Target, a TIGR02444 family protein from Gammaproteobacteria: MNANANNFWLYSVAFYREPGIAEACLKLQNQHGFDVNLVLFCLWCGLNRELVPVPLLQQALDFSHYWNALGVQPLRDARTMLKSDKRLRSLSSAADINALRESIKGLELKAEQIQQQELQQLAAAHLNHNAQGNSLVDTMQQNLENLCELSGCEWYSAEPQLQLILETASKARAN

Starting minibinder, 76 residues: GLEELIEMGKAALKALSEAEDDDEEAKEEAASKLSEAISEAYKDSEDSYAELTDELGKVITPEMAYYFYLYLRHPD

Folding the sequences together gives this model.
Amino acid sequence: MNANANNFWLYSVAFYREPGIAEACLKLQNQHGFDVNLVLFCLWCGLNRELVPVPLLQQALDFSHYWNALGVQPLRDARTMLKSDKRLRSLSSAADINALRESIKGLELKAEQIQQQELQQLAAAHLNHNAQGNSLVDTMQQNLENLCELSGCEWYSAEPQLQLILETASKARAN
Amino acid sequence: GLEELIEMGKAALKALSEAEDDDEEAKEEAASKLSEAISEAYKDSEDSYAELTDELGKVITPEMAYYFYLYLRHPD
């Protein structure tokens, strides 16, 4: 059925089709400070029942923080400024500026795709496929709890979104 | 209203699936309409965004998936 266990990007794309997921992830990002790609990484590794060791998850978080500051956030800032600066609306090129904003969305996603490729390589290099232990959902949950502890994002404040995501991820895998 | 945005998004997805692989103008026009539908629902309310994305998710094919994911990740 689903071989997305070997492709983090395809897993993420397919997962975002599930009801409620896009909204929950935006809330995690915008209201609770999560890096959605690290959330997805925790789920994706758990799909293979791979508990990410805390030191490795710290490496993933450190890289993601570095990459986001270097490659993702500057693009998002540019896109935001092109929307919010009212002086741009009087320019004869206002429609072209809006098209530029839309193109930047694509570049942001490409930067996120690079982030996911690097995280996938990190997992491939250091996770040894000893799919140990418990249920898929328990593994996903432990990965997410460890992510919260390392990142400082609070599980309780984001619990409605995290529980929906976790419940959905465990069911979508079965098909 | 929200119903009009959902129909706009579905029409955009259909246009994306029907565009020839080398017809970049048709793809860009359809992608722009999809982006508009999702962005307007997002600006309207969390419930509108969730309902629109749920309805569009029901009709997504592999050819559409990239653009759908793009605008779900970056709706504004």

The site is mostly helical. The target offers aromatic and nonpolar side chains, including W9, V13, Y16, L26 and L109, among charged ones such as R17, E102, K105 and E112. Every structure and binding effect here is computed, a presumably reasonable guess rather than a measurement.

## Mutant 1: Y71E/D76S

Binder Y71 rests against target K105, while binder D76 forms a salt bridge with target R79. After Y71E/D76S, does the binder bind more or less avidly?

Prediction: Less avidly, it seems. E71 pairs with target K105 but sits near the like-charged E102, and S76 reaches target R79 and R101 only through backbone hydrogen bonds. Either repulsion or the lost bridge could be responsible. The start remains the running best.

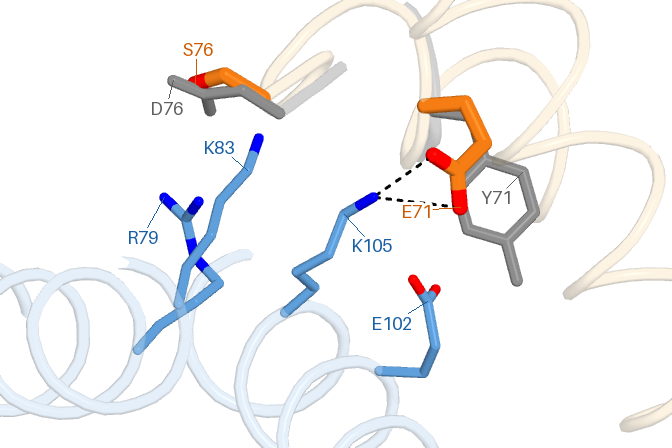
Y71E/D76S near target R79, E102 and K105, with old side chains gray, new ones orange and target residues blue. These views use one predicted model apiece and draw its polar contacts as dashes; the text follows the consensus of the predictions, so the two can differ.

## Mutant 2: A50Y/Y69T

Binder A50 touches target E23, and binder Y69 nestles among target W9, S12, V13, Y16 and L109. Which way does A50Y/Y69T shift affinity?

Prediction: Downward, and steeply. No reliable bound arrangement emerges. Threonine probably cannot fill the ring's space, though added bulk at position 50 may also matter.

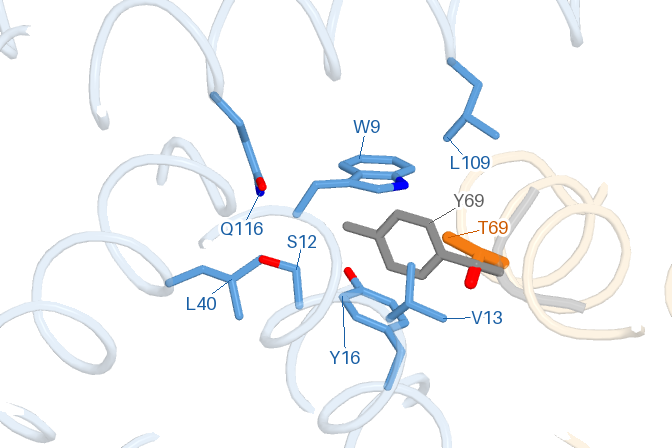
Y69T among target W9, V13, Y16 and L109.

## Mutant 3: R73A

Binder R73 hydrogen-bonds to target Y16 and Q29, lies along V36 and L109, and bridges to E112. Does R73A hurt binding?

Prediction: Yes, badly. The binder's placement becomes uncertain, plausibly because alanine supplies neither arginine's long nonpolar stem nor its charged tip.

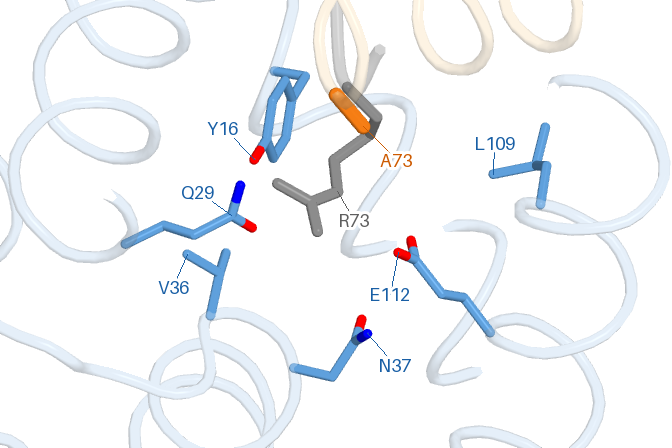
R73A beside target Y16, Q29, V36 and E112.

## Mutant 4: E46D/L70P

Binder E46 makes polar contacts with target K27 and Q31, and binder L70 leans on target K105 and L109. Is binding more or less avid after E46D/L70P?

Prediction: Far less avid, with no trustworthy complex to inspect. Proline may disrupt the binder's fourth helix, and the shorter aspartate may miss its partners, but we cannot separate the two.

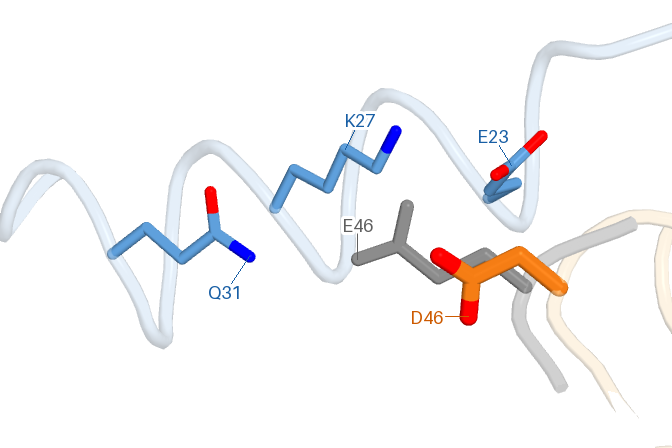
E46D near target E23, K27 and Q31.

## Mutant 5: S35R

Binder S35, in the second helix, hydrogen-bonds to target E102 and K105. In which direction does S35R move affinity?

Prediction: Downward; affinity likely drops sharply. R35 gains a salt bridge to target E102, but binder Y71 and H74 each lose a contact with target K105. A long cation may unsettle that lysine.

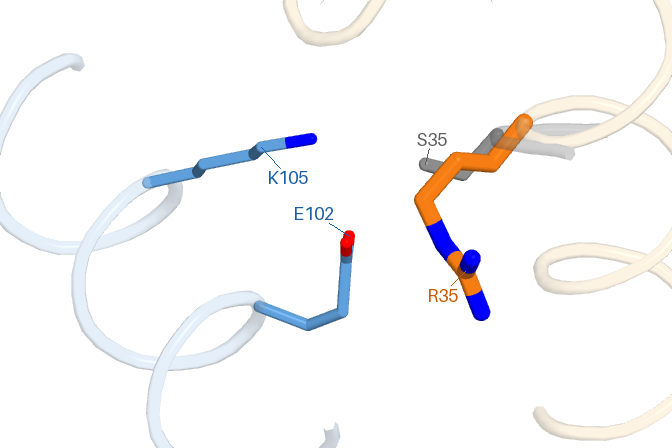
S35R beside target E102 and K105.

## Mutant 6: A65S

Binder A65, in the fourth helix, only grazes target V13. Does A65S harm binding?

Prediction: No, binding is essentially unchanged. Serine brushes target V13 and R17, suggesting that either small residue suits this edge.

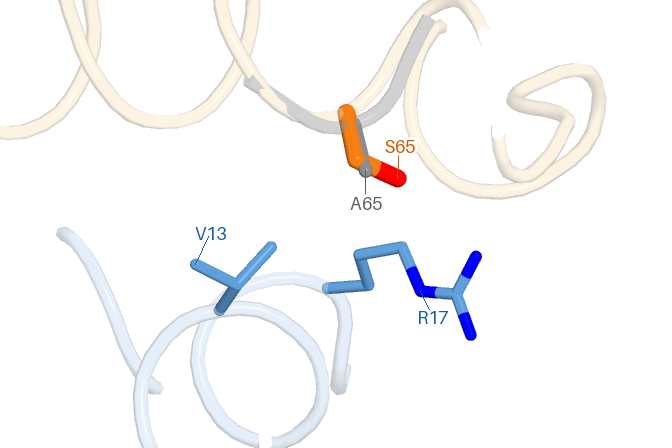
A65S near target V13 and R17.

## Mutant 7: I60V

Binder I60, in a loop, lies against target R17 and shares a backbone hydrogen bond with it. After I60V, is the target held more or less avidly?

Prediction: More avidly, it seems. Valine keeps both contacts, so they do not explain the gain, although binder Y42 adds a hydrogen bond to target N30. I60V joins the running best.

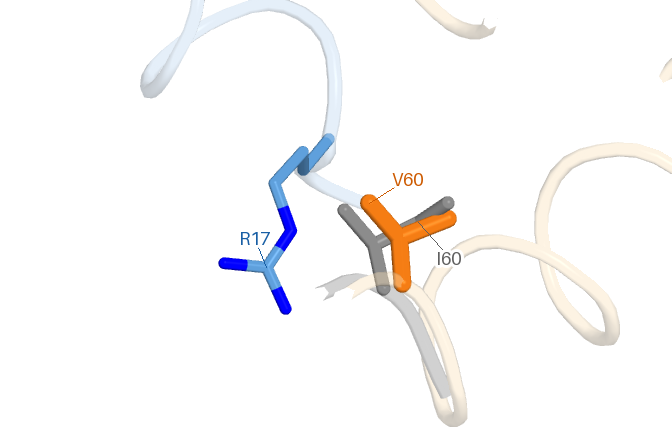
I60V against target R17.

## Mutant 8: M64S

Binder M64, in the fourth helix, has no lasting contact with the target. Where does M64S send affinity?

Prediction: Upward; affinity likely rises. Serine finds no steady partner either, and the bond from binder Y42 to target N30 disappears, leaving the gain unexplained. M64S is carried forward.

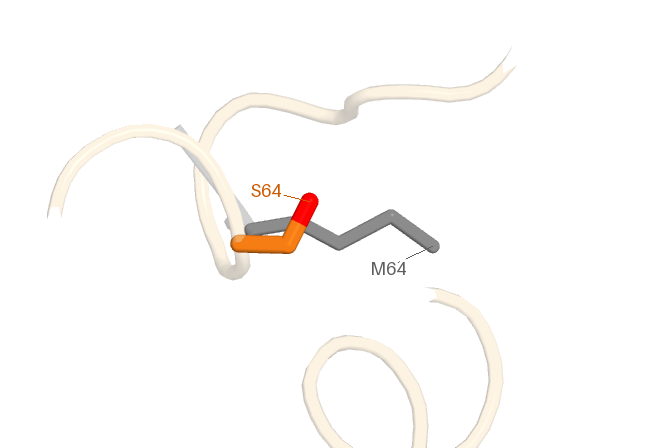
M64S, with no target residue close enough to draw.

## Mutant 9: L70V/H74E

Binder L70 covers target K105, G106 and L109, while binder H74, in the terminal loop, hydrogen-bonds to target K105 and E108. Does L70V/H74E hurt binding?

Prediction: Yes, severely. V70 retains only target L109. E74 bridges to target R76 and R79 but approaches E108 and E112. Thinner packing and repulsion may both contribute.

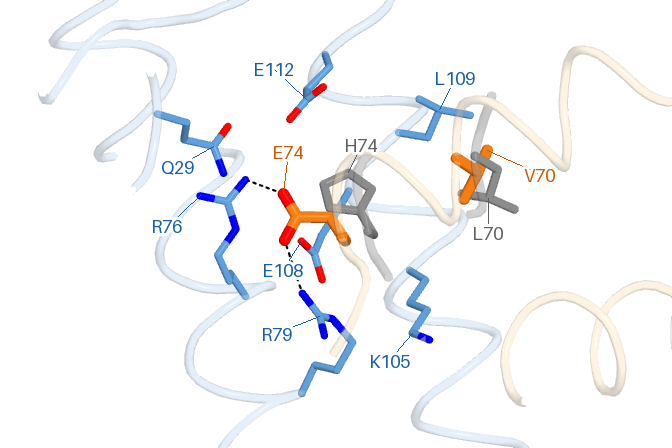
L70V/H74E near target R76, R79, E108, L109 and E112.

## Mutant 10: D76E

In the running best, binder D76 pairs with target K83 and makes backbone hydrogen bonds with R79 and R101. Does D76E make binding more or less avid?

Prediction: Apparently neither. Glutamate keeps the links to target K83 and R101, so the chain's end seems to accept either acid. D76 stays.

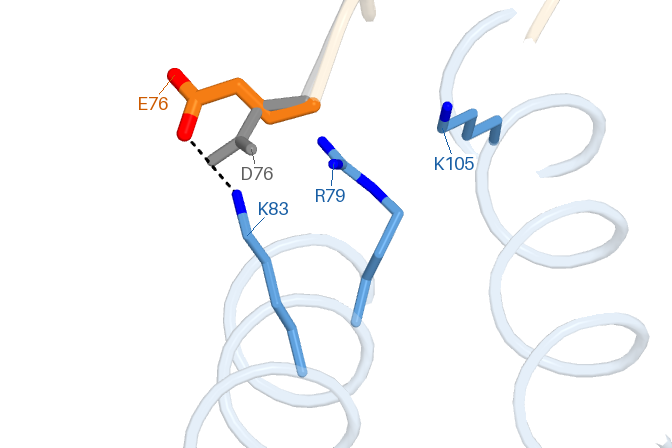
D76E near target R79, K83 and K105.

## Mutant 11: H74Y

Binder H74 sits against target K105 and E108. Which way does H74Y shift affinity?

Prediction: Neither direction; affinity is likely unchanged. Tyrosine spreads over more surface and hydrogen-bonds to target R76 and E112 in place of E108, perhaps an even trade. Histidine is retained.

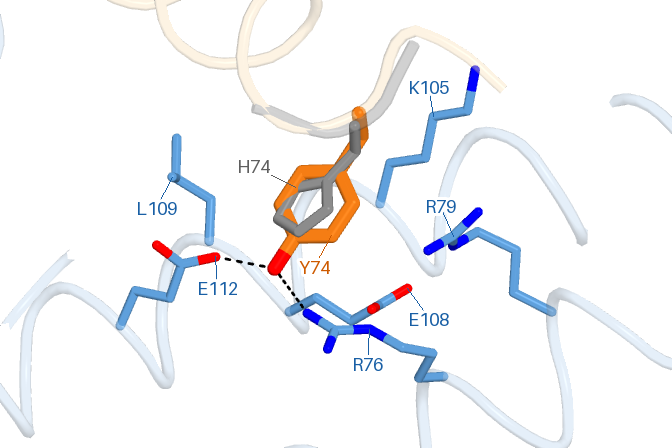
H74Y among target R76, K105, E108 and E112.

## Mutant 12: L72E/R73Y

Binder L72 contacts target Y16 and A22, while binder R73 reaches target Q29 and E112. Does L72E/R73Y weaken binding?

Prediction: Yes, greatly. Y73 still packs and bonds to target N37, but the Q29 bond and E112 bridge are gone. E72 puts a charge against a largely nonpolar patch. Either change could be costly.

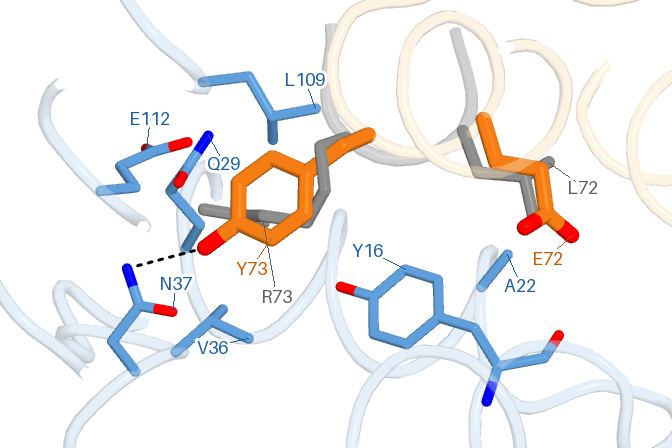
L72E/R73Y beside target Y16, A22, N37 and E112.

## Mutant 13: K43R/V60D

Binder K43 lies near the like-charged target K83, and binder V60 adjoins target R17. After K43R/V60D, is binding more or less avid?

Prediction: Apparently neither; binding looks unchanged. D60 swaps a backbone hydrogen bond for a salt bridge with target R17, while R43 faces another cation, target R101. These exchanges may balance, and neither mutation is kept.

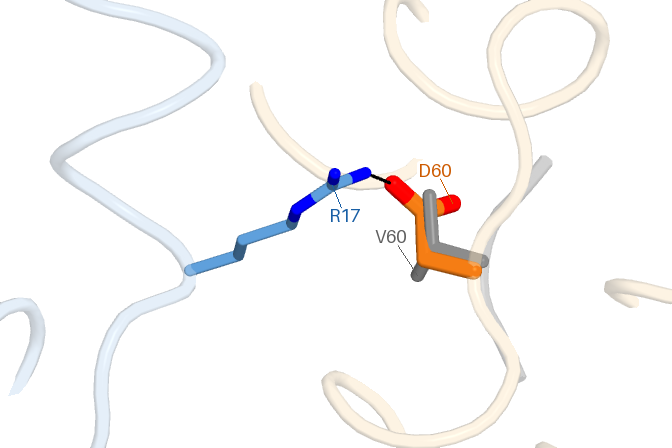
V60D beside target R17.

## Mutant 14: Y69S

Binder Y69 spans target W9, S12, V13, Y16 and L109. In which direction does Y69S move affinity?

Prediction: Downward, by a lot. Serine merely skims target V13, and binder R73 loses target Q29 and V36. The ring probably both fills this hollow and helps position the helix.

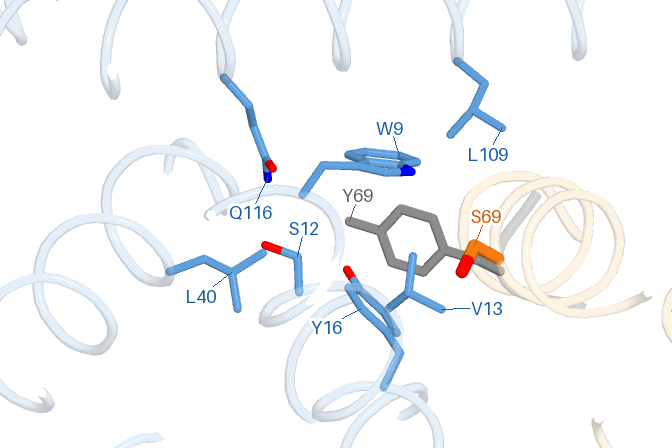
Y69S among target W9, V13, Y16 and L109.

## Mutant 15: S35K/H74Y

Binder S35 bonds to target E102 and K105, and binder H74 to target K105 and E108. Does S35K/H74Y hurt binding?

Prediction: Yes, it hurts. K35 touches target E102 without serine's hydrogen bonds, Y74 bonds to target E112, and binder Y71 leaves target K105. Since H74Y alone is neutral, suspicion falls on lysine, echoing S35R.

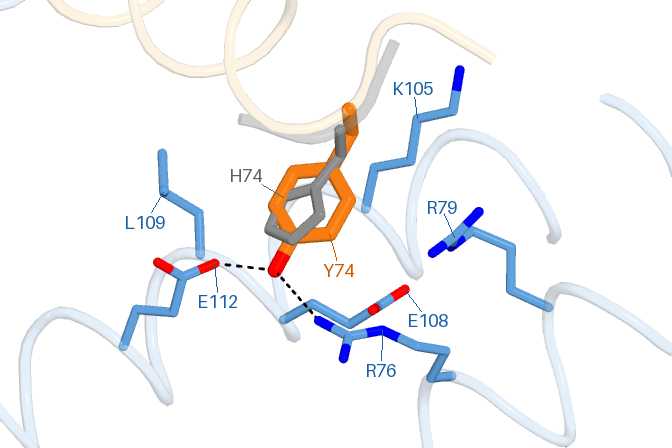
H74Y near target R79, K105, E108 and E112.

## Mutant 16: Y66G

Binder Y66, in the fourth helix, leans on target L109. After Y66G, does the binder bind more or less avidly?

Prediction: Apparently neither. Glycine hardly reaches target V13, so the ring seems to contribute little overall. The running best is unchanged.

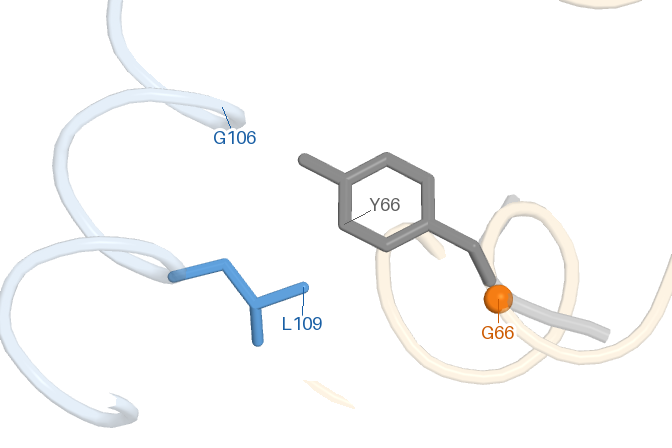
Y66G near target G106 and L109.

## Mutant 17: F68Y

Binder F68 lies along target R17. Where does F68Y send affinity?

Prediction: In neither direction. The ring keeps the same contact, and its hydroxyl apparently adds nothing useful. Phenylalanine stays.

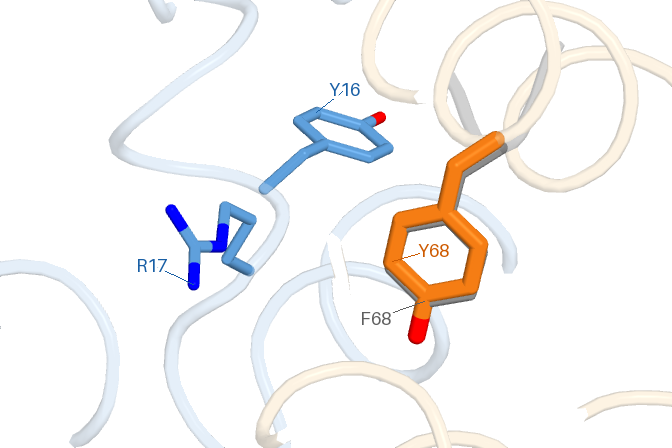
F68Y beside target Y16 and R17.

## Mutant 18: Y42L/Y66E

Binder Y42, in the second helix, touches target L26, and binder Y66 touches target L109. Does Y42L/Y66E hurt binding?

Prediction: No, it helps. L42 still meets target L26, E66 lies against target W9 and hydrogen-bonds to it, and binder R73 regains its bond to target Y16. The added hydrogen bonds may explain this, but neither mutation is tested alone. Both are carried forward.

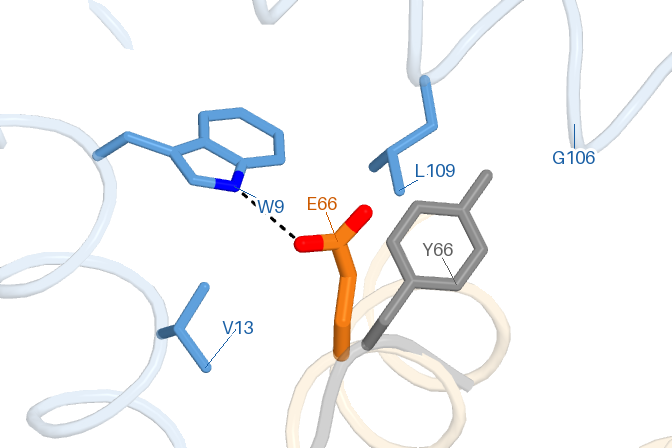
Y66E near target W9, V13 and L109.

## What this target wants

The best design overall carries Y42L/I60V/M64S/Y66E and is predicted to bind far better than the start, with a confidently modelled interface.

Final sequence: GLEELIEMGKAALKALSEAEDDDEEAKEEAASKLSEAISEALKDSEDSYAELTDELGKVVTPESAEYFYLYLRHPD

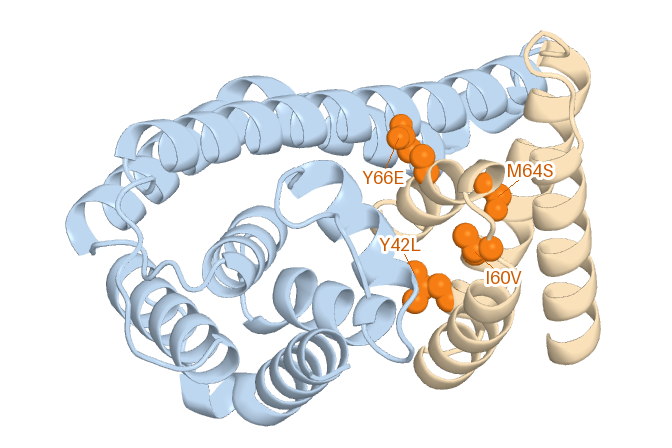
The final complex, with the target pale blue, the binder pale orange and the Y42L/I60V/M64S/Y66E side chains as orange spheres.

The predictions favor an interface built on the binder's fourth helix. Position 69 wants a large aromatic among target W9, V13, Y16 and L109, and position 73 wants arginine, combining packing with a salt bridge to target E112. Leucines at binder positions 70 and 72 appear to support them, although that evidence comes from double mutants.

Around this core, the favored binder has a small hydrogen-bonding serine at 35, valine at 60, serine at 64, and leucine at 42 together with glutamate at 66. It tolerates histidine or tyrosine at 74, phenylalanine or tyrosine at 68, and either acid at 76.

The predictions argue against shrinking binder residues 69 or 73 and against long cations at 35. With less certainty, they disfavor proline in the fourth helix and glutamate at 71, 72 or 74. A new salt bridge does not by itself raise predicted affinity, so always ask what it displaces.